The target is a bacterial protein-tyrosine-phosphatase.

Target sequence: MAKTSGSSPIYVDFLDPADTGLSGGIGLTIAPGKKDGLSARDLEADLQRLRDHYHCDLLVSLMEPHEYEWLGMADLFDRARAWGVATVHFPIVDVDAPKPDEMPEFSKLVEQILTTARAGKTVVIHCRGGLGRSGTVAAACLVALGHQPADAIERVRSARPGAVESSTQERWVHSYSEARIAQR

Starting minibinder: MIRWFKAYAKGNDDPEGSYAVKYKDGIYYLYKQNDRGPWDKTELTPEEFKAFVKDNKLIVEELR

Predicted starting complex, target first:
């Protein structure tokens, strides 16, 4: 039987405040409203829960444009706006990492997430499963906060088991750390 | 030392069909992907984990 928003309310895993040192939250979750062979989620219900239960101020969406149509989520950004949830879209190829020439824009994404969380606000990051691509961005946020890359990955996995799903994604977190050092 | 794995049925790329697995101090911690609240966790001995993988025909891949 497919999972629904009623039978399986959307759940957000947050990075430990002791690991971030920030007053706001950085969370990871699955794609809100996702419809595929195993999920029949309700986008309105998921967005309502993100806003009302989790107090999401900024939704960071990491899927490629075609995935929204494939998952029945074409309206995600319009509906999030209607619920008063700000959005940022940074598409990453599934099971992959950003491309090397996207490092400057990736750094801006991380800065936006951290600026939001530092202001006491709640950021929720999602991709399809909220594990690989979402874990990569969350780990990069911890790197930007001073964690070593391997430690950042383990701290994200402690918050959301199995996050950072591929060696390519792990290598990106290390590359991000190196790029920060080089820009100093 | 903590080791992490992903366990899934062949050909299944949906997160609902996969598990996160942590190995620490001789115990496998199986986390079923779900969005009802805290992750469902099951503790398995190595023999129980081996049987679980076999019975469910899972592919197990270590995460770095």
């Amino acid at each position: 039987m497919a999972k629904t928003s009623g039978s399986s309310p959307i759940y957000v895993d947050f990075l430990d405040p002791a690991d971030t040192g920030l007053s706001g939250g950085i969370g990871l979750t699955i794609a809100p409203g996702k419809k595929d062979g195993l999920s029949a989620r309700d986008l309105e219900a998921d967005l309502q829960r993100l806003r009302d239960h989790y107090h999401c101020d900024l939704l960071v969406s990491l899927m490629e444009p075609h995935e929204y149509e494939w998952l029945g989520m074409a309206d995600l950004f319009d509906r999030a706006r209607a619920w008063g949830v700000a959005t940022v879209h940074f598409p990453i190829v599934d099971v992959d990492a950003p491309k090397p020439d996207e490092m400057p824009e990736f750094s801006k994404l991380v800065e936006q997430i951290l600026t939001t969380a530092r202001a006491g606000k709640t950021v929720v990051i999602h991709c399809r499963g909220g594990l690989g691509r979402s874990g990569t961005v969350a780990a990069a946020c911890l790197v930007a906060l001073g964690h070593q890359p391997a430690d950042a990955i383990e701290r994200v996995r402690s918050a959301r088991p199995g996050a950072v799903e591929s060696s390519t994604q792990e290598r990106w977190v290390h590359s991000y750390s190196e790029a920060r050092i080089a820009q100093r | 030392m903590i080791r992490w794995f992903k366990a899934y049925a062949k050909g299944n790329d949906d997160p609902e069909g996969s598990y996160a697995v942590k190995y620490k101090d001789g115990i496998y911690y199986l986390y079923k992907q779900n969005d009802r609240g805290p992750w469902d966790k099951t503790e398995l001995t190595p023999e129980e984990f081996k049987a679980f993988v076999k019975d469910n025909k899972l592919i197990v891949e270590e995460l770095r």

Every structure and outcome here comes from computation, and no affinity has been measured.

Problem: The starting design is the first incumbent, the best so far. Its Ala20 rests against the target's Pro161. Does Ala20→Thr improve predicted binding?

Solution: No, it makes it worse, and the model cannot place the variant confidently. Threonine's branched, polar side chain may be awkward where a methyl group meets the proline ring.

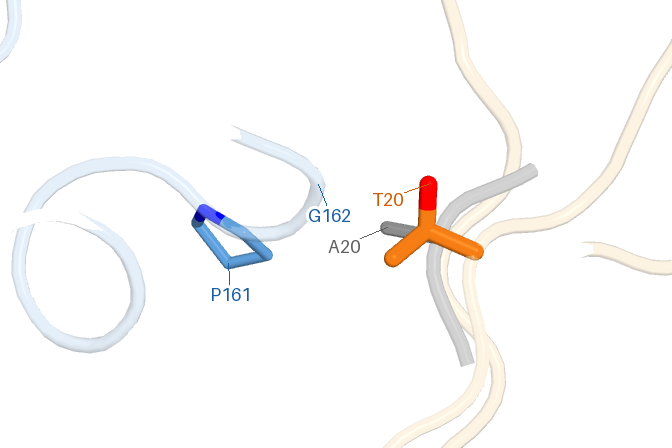
Ala20→Thr near target Pro161 and Gly162, with the old side chain gray, the new one orange and target residues blue. The close-ups each come from a single predicted structure, whose polar contacts are dashed; the text follows the consensus of the predictions, so the two can differ.

Problem: Imagine a binder differing only by Ala20→Met, at the same contact with target Pro161. How would its predicted affinity compare?

Solution: It is lower, again without a reliable pose. Methionine is nonpolar and unbranched, so its failure suggests that space is limited here.

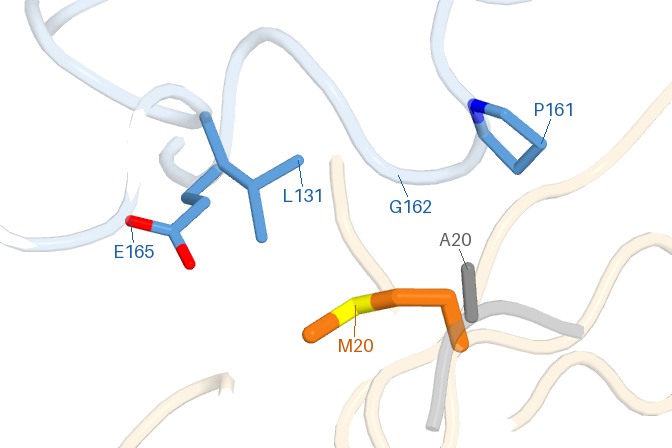
Ala20→Met with target Leu131, Pro161, Gly162 and Glu165.

Problem: Binder Tyr31 touches target Pro161, Arg36 lies against Ser7 and Ser8 and hydrogen-bonds to the Ser7 backbone, and Leu63 meets Gly162 and Glu165. Is there any predicted penalty from Tyr31→Trp + Arg36→Gln + Leu63→Tyr?

Solution: None, and no bonus either, so the incumbent stays. In a shifted pose, Trp31 keeps Pro161 and Tyr63 keeps Glu165. Gln36 lies along target Ser8 to Tyr11 and Ile30, bonding to the Tyr11 backbone. Salt bridges from binder Lys6 and Asp14 disappear, so gains and losses may cancel.

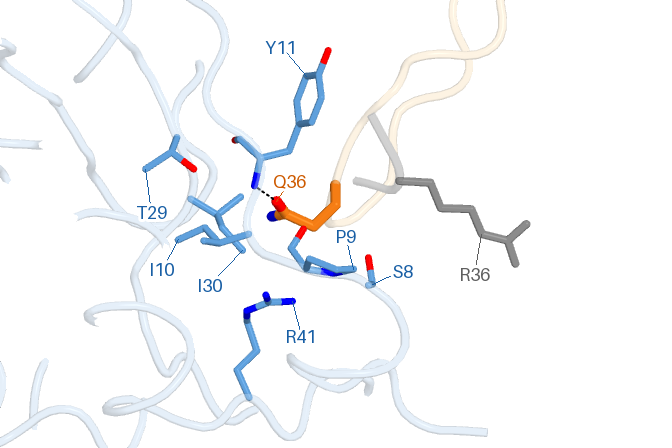
Arg36→Gln with target Ser8 to Tyr11 and Ile30, the old binder overlaid on the new pose.

Problem: Binder Trp4 hydrogen-bonds to target Glu154 and leans on Arg157 and Pro161. Would Trp4→Tyr be a predicted gain or loss?

Solution: A loss, with no dependable pose. Tyrosine is also aromatic and can donate a hydrogen bond, but its smaller ring and differently placed donor probably cannot serve all these partners at once.

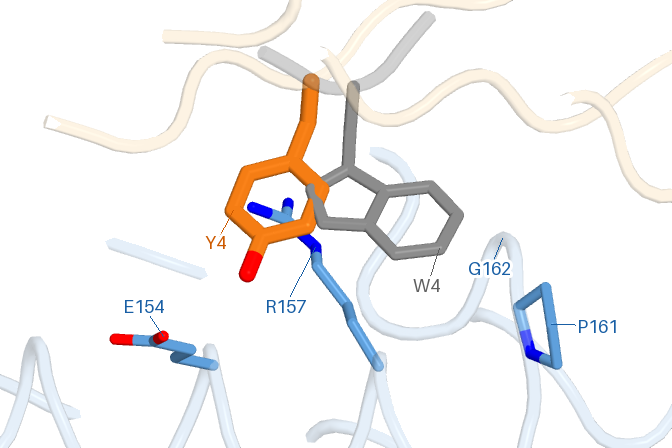
Trp4→Tyr beside target Glu154, Arg157 and Pro161.

Problem: Binder Arg36 sits against target Ser7 and Ser8. Does Arg36→Asn, on its own, improve predicted binding?

Solution: Yes, and this variant becomes the incumbent. The pose moves, and Asn36 hydrogen-bonds to target Ser8 and the backbones of Ser8, Pro9 and Tyr11, while touching Ile10 and Ile30. Binder Asp35 takes over the salt bridge to target Lys34 from Asp14. A short amide, able to donate and accept hydrogen bonds, seems well suited to this exposed backbone.

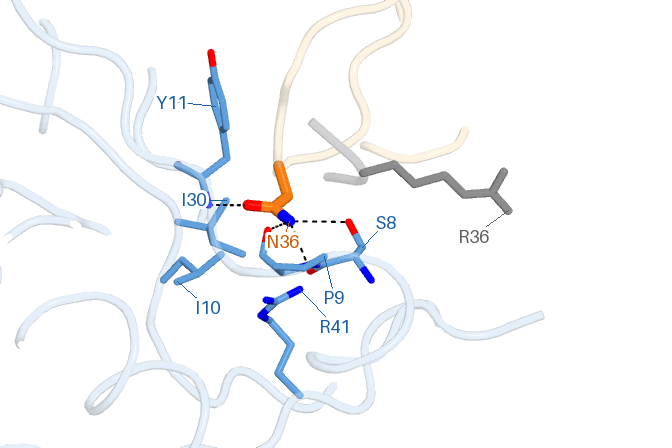
Arg36→Asn with target Ser8 to Tyr11 and Ile30, the old binder overlaid on the new pose.

Problem: With Asn36 in place, binder Ala20 still meets target Pro161. How would predicted affinity compare after Ala20→Thr?

Solution: It falls below the incumbent's, and the placement is uncertain. The new pose apparently leaves this spot no more welcoming to threonine.

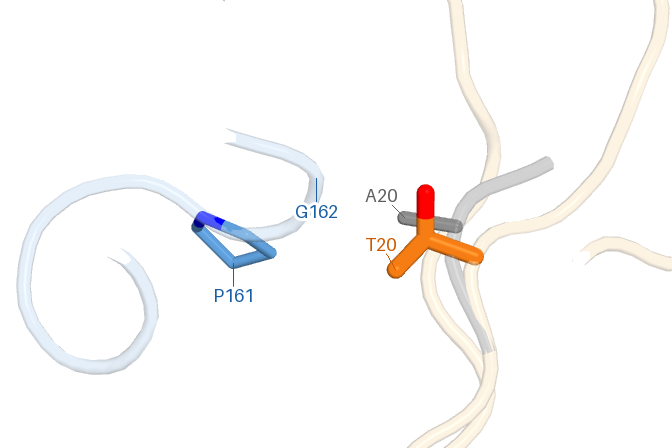
Ala20→Thr in the Asn36 design, near target Pro161 and Gly162.

Problem: Pro38, in the binder's fourth strand, rests on target Tyr11. Is there any predicted penalty from Pro38→Gly?

Solution: None; it is a bonus, and Gly38 is carried forward. Glycine only grazes Tyr11, and the binder repositions. Its Trp4 reaches target Gly162 and Asp14 regains Lys34, though Asn36 loses its bonds to Ser8. These contacts do not clearly explain the gain; a more flexible backbone may let the binder settle better.

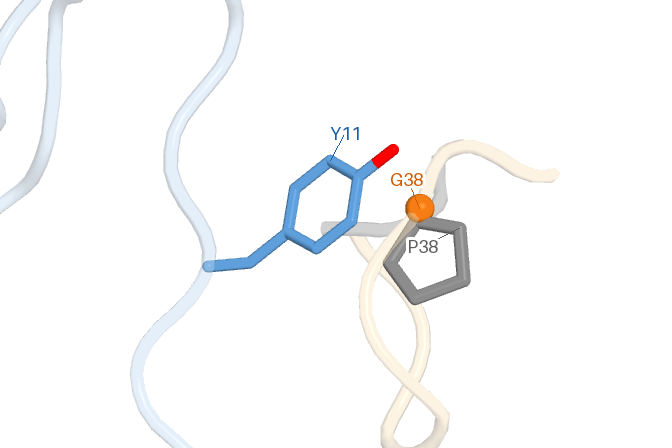
Pro38→Gly beside target Tyr11.

Problem: The binder's loop residue Asp35 now forms a salt bridge with target Lys3. Would Asp35→Glu be a predicted gain or loss?

Solution: Neither, and Asp35 stays. Glu35 gives up the salt bridge and makes a backbone hydrogen bond with target Ser8, perhaps an even trade.

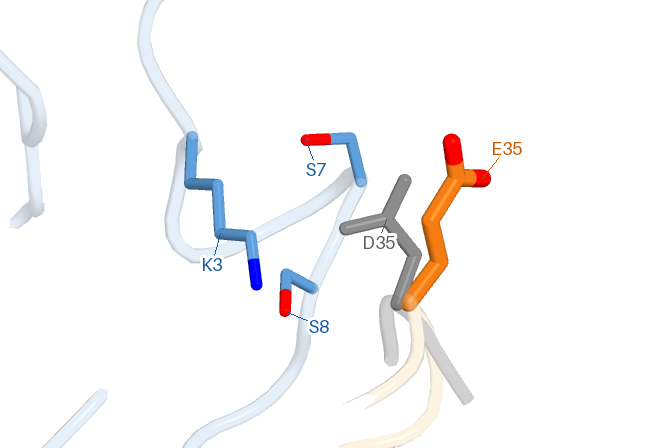
Asp35→Glu with target Lys3, Ser7 and Ser8.

Problem: Binder Tyr31 contacts target Pro161, Gln33 brushes Lys3 and Arg160, and Trp39 hydrogen-bonds to Asp13 while lying against Arg160 and Pro161. Does Tyr31→Phe + Gln33→Leu + Trp39→Asn improve predicted binding?

Solution: Yes, and all three mutations enter the incumbent. Phe31 holds on to Pro161, while Leu33 only skims Leu131 and Pro161, and Asn39 skims Asp13 and Pro161. The pose shifts, and binder Asn36 gains contact with target Ser8 and a bond to the Pro9 backbone. Shedding a bulky ring may let that loop seat better, but no single mutation can be credited.

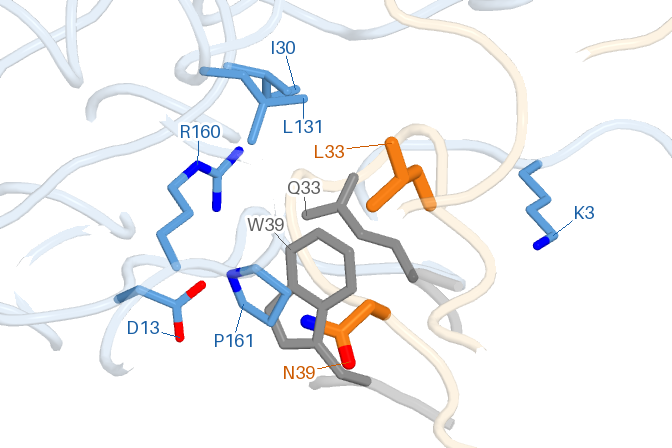
Trp39→Asn and Gln33→Leu with target Asp13, Leu131, Arg160 and Pro161.

Problem: Binder Pro15 lies in a loop and has no lasting contact with the target. How would predicted affinity compare after Pro15→Tyr?

Solution: It is far lower. Tyr15 hydrogen-bonds to target Lys34 and touches Arg128, Gly129 and Leu131, but binder Asn36 loses its Ser8 packing and its backbone pairing with Tyr11, and Asp35 leaves Lys3. The new contacts seem to come at the expense of more valuable ones, and proline's stiffness may also be missed.

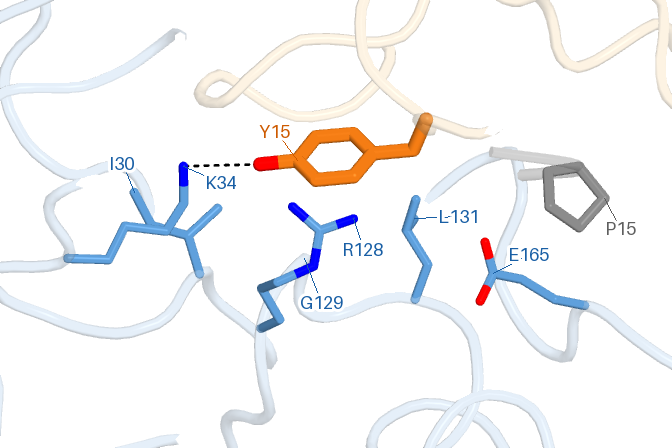
Pro15→Tyr with target Lys34, Arg128, Gly129 and Leu131, the old binder overlaid on the new pose.

Problem: Binder Asp35 now rests against target Lys3 and makes a backbone hydrogen bond with Arg41. Is there any predicted penalty from Asp35→Glu in this setting?

Solution: Yes, there is a penalty. Glu35 keeps those contacts, and binder Glu16 gains a salt bridge to target Lys34. However, binder Ile2 leaves target Glu154, and Leu63 leaves Gly162 and Glu165. These distant losses may explain why a previously neutral mutation now costs something.

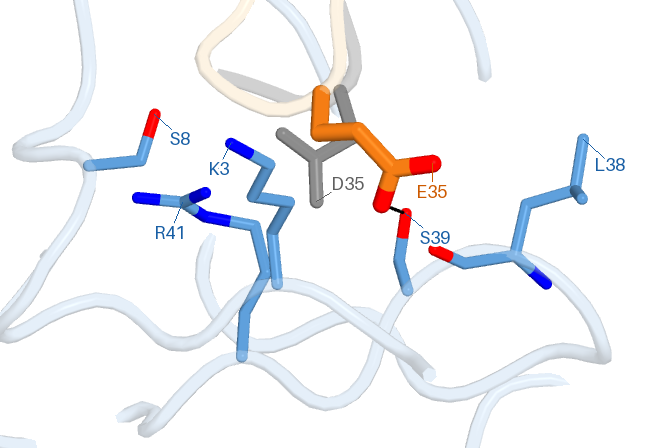
Asp35→Glu with target Lys3, Ser8 and Arg41.

Problem: Binder Phe31 sits on target Pro161, Leu33 grazes Leu131 and Pro161, and Asn36 bonds to Ser8, Pro9 and Tyr11. Would Phe31→Leu + Leu33→Phe + Asn36→Gln be a predicted gain or loss?

Solution: A large loss, with no trustworthy pose. The variant removes a ring from Pro161, adds bulk nearby and lengthens the amide. Any of these could contribute, although Gln36 was tolerated in an earlier combination.

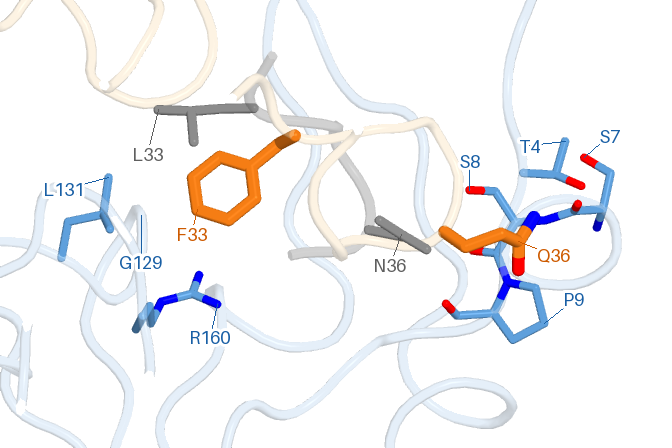
Asn36→Gln and Leu33→Phe with target Ser8, Pro9, Leu131 and Arg160, the variant overlaid on the incumbent's pose.

Problem: Binder Pro15 and Ser18 make no steady contact with the target, and Asn39 lightly touches its Asp13 and Pro161. Does Pro15→Tyr + Ser18→Gly + Asn39→Trp improve predicted binding?

Solution: No, it makes it worse. Trp39 recovers its bond to target Asp13 and lies against Leu131, Arg160 and Pro161. Tyr15 meets Gly129, Leu131 and Glu165, while Gly18 stays out of contact. The added contacts do not explain the decline. Tyr15 is a suspect because it was harmful alone, and glycine may loosen the binder's second strand.

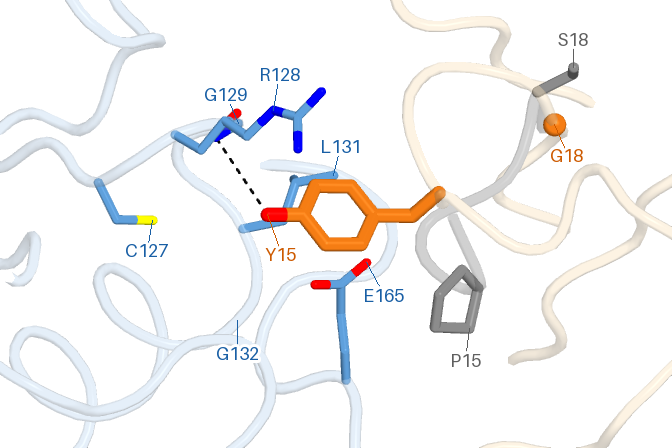
Pro15→Tyr and Ser18→Gly with target Gly129, Leu131 and Glu165, the old binder overlaid on the new pose.

Problem: Binder Lys6 brushes target Glu165, Ala20 rests on Pro161, and Arg64 brushes Arg157 and Glu170. How would predicted affinity compare after Lys6→Met + Ala20→Ser + Arg64→Val?

Solution: It is much lower. Met6 still grazes Glu165 and Val64 makes a backbone hydrogen bond with Glu170, but Ser20 has only a faint hold on Pro161 and Gly162, and binder Leu63 loses Gly162. Weaker packing and the removal of positive charge near target glutamates are both plausible causes.

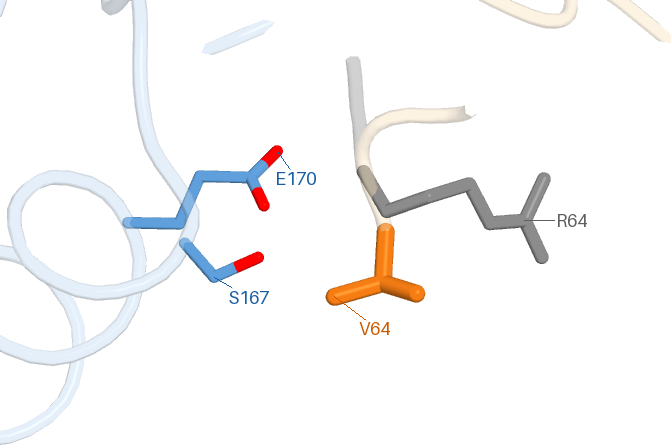
Arg64→Val with target Ser167 and Glu170.

Problem: Binder Glu16 has no persistent partner, Asp35 contacts target Lys3 and Arg41, and Leu63 lies against Arg157, Gly162 and Glu165. Is there any predicted penalty from Glu16→Asn + Asp35→Tyr + Leu63→Glu?

Solution: Yes, a heavy one, and no reliable pose emerges. Glu63 would put negative charge beside target Glu165, and Tyr35 would replace a small acid between basic residues with a large ring. Their effects cannot be separated from each other or from that of Asn16.

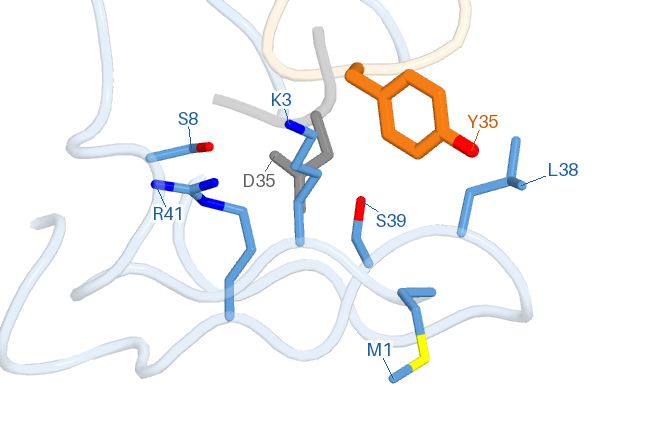
Asp35→Tyr with target Lys3, Ser8 and Arg41.

Problem: The incumbent's Ala20 remains against target Pro161. Would Ala20→Thr be a predicted gain or loss here?

Solution: A large loss. Thr20 touches Pro161 and Gly162, but binder Leu63 loses Gly162 and Glu165. The larger side chain may act as a wedge, consistent with the earlier setbacks for threonine and methionine.

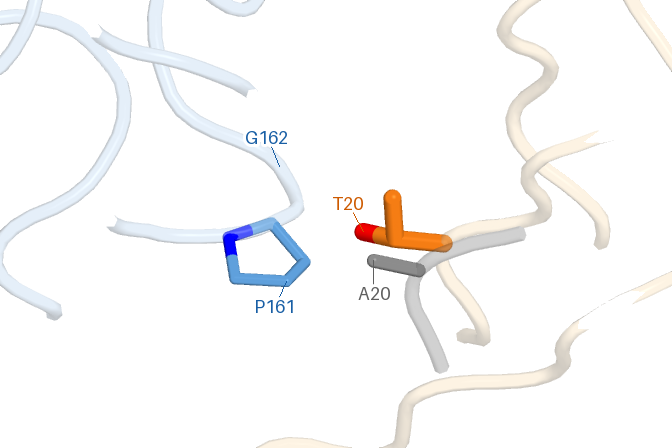
Ala20→Thr in the Phe31, Leu33, Asn39 design, beside target Pro161 and Gly162.

The best design overall carries Tyr31→Phe + Gln33→Leu + Arg36→Asn + Pro38→Gly + Trp39→Asn. Its interface is modelled with confidence, and it is predicted to bind far better than the starting design.

Final sequence: MIRWFKAYAKGNDDPEGSYAVKYKDGIYYLFKLNDNGGNDKTELTPEEFKAFVKDNKLIVEELR

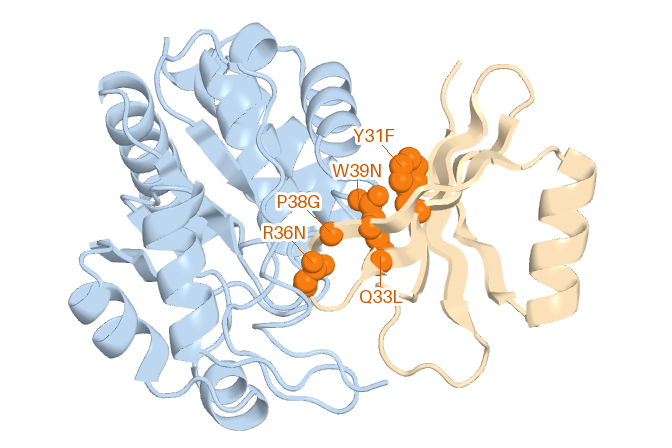
The whole final complex, with the target pale blue, the binder pale orange and side chains that differ from the start as orange spheres.

The predictions favor a binder that fits closely around target Pro161. That means a small nonpolar alanine at binder position 20, an aromatic ring at 31, and tryptophan at 4, which also bonds to target Glu154 beside the contact made by Ile2. Binder Leu63 extends this patch over target Arg157, Gly162 and Glu165, and several poorer variants loosen its hold.

Along the target's Ser8 to Tyr11 loop, the predictions favor a short amide, asparagine, at binder position 36. Around it they favor aspartate at 35 facing target Lys3 and Arg41, Gly37 making a backbone hydrogen bond with target Arg160, and glycine at 38. Phe31, Leu33 and Asn39 are supported only as a set.

The predictions disfavor larger side chains at binder position 20, tyrosine at 4 or 15, and a longer acid at 35 in the final design. Extra contacts appear to be a poor bargain when they disturb either the Pro161 patch or the hydrogen bonds of Asn36.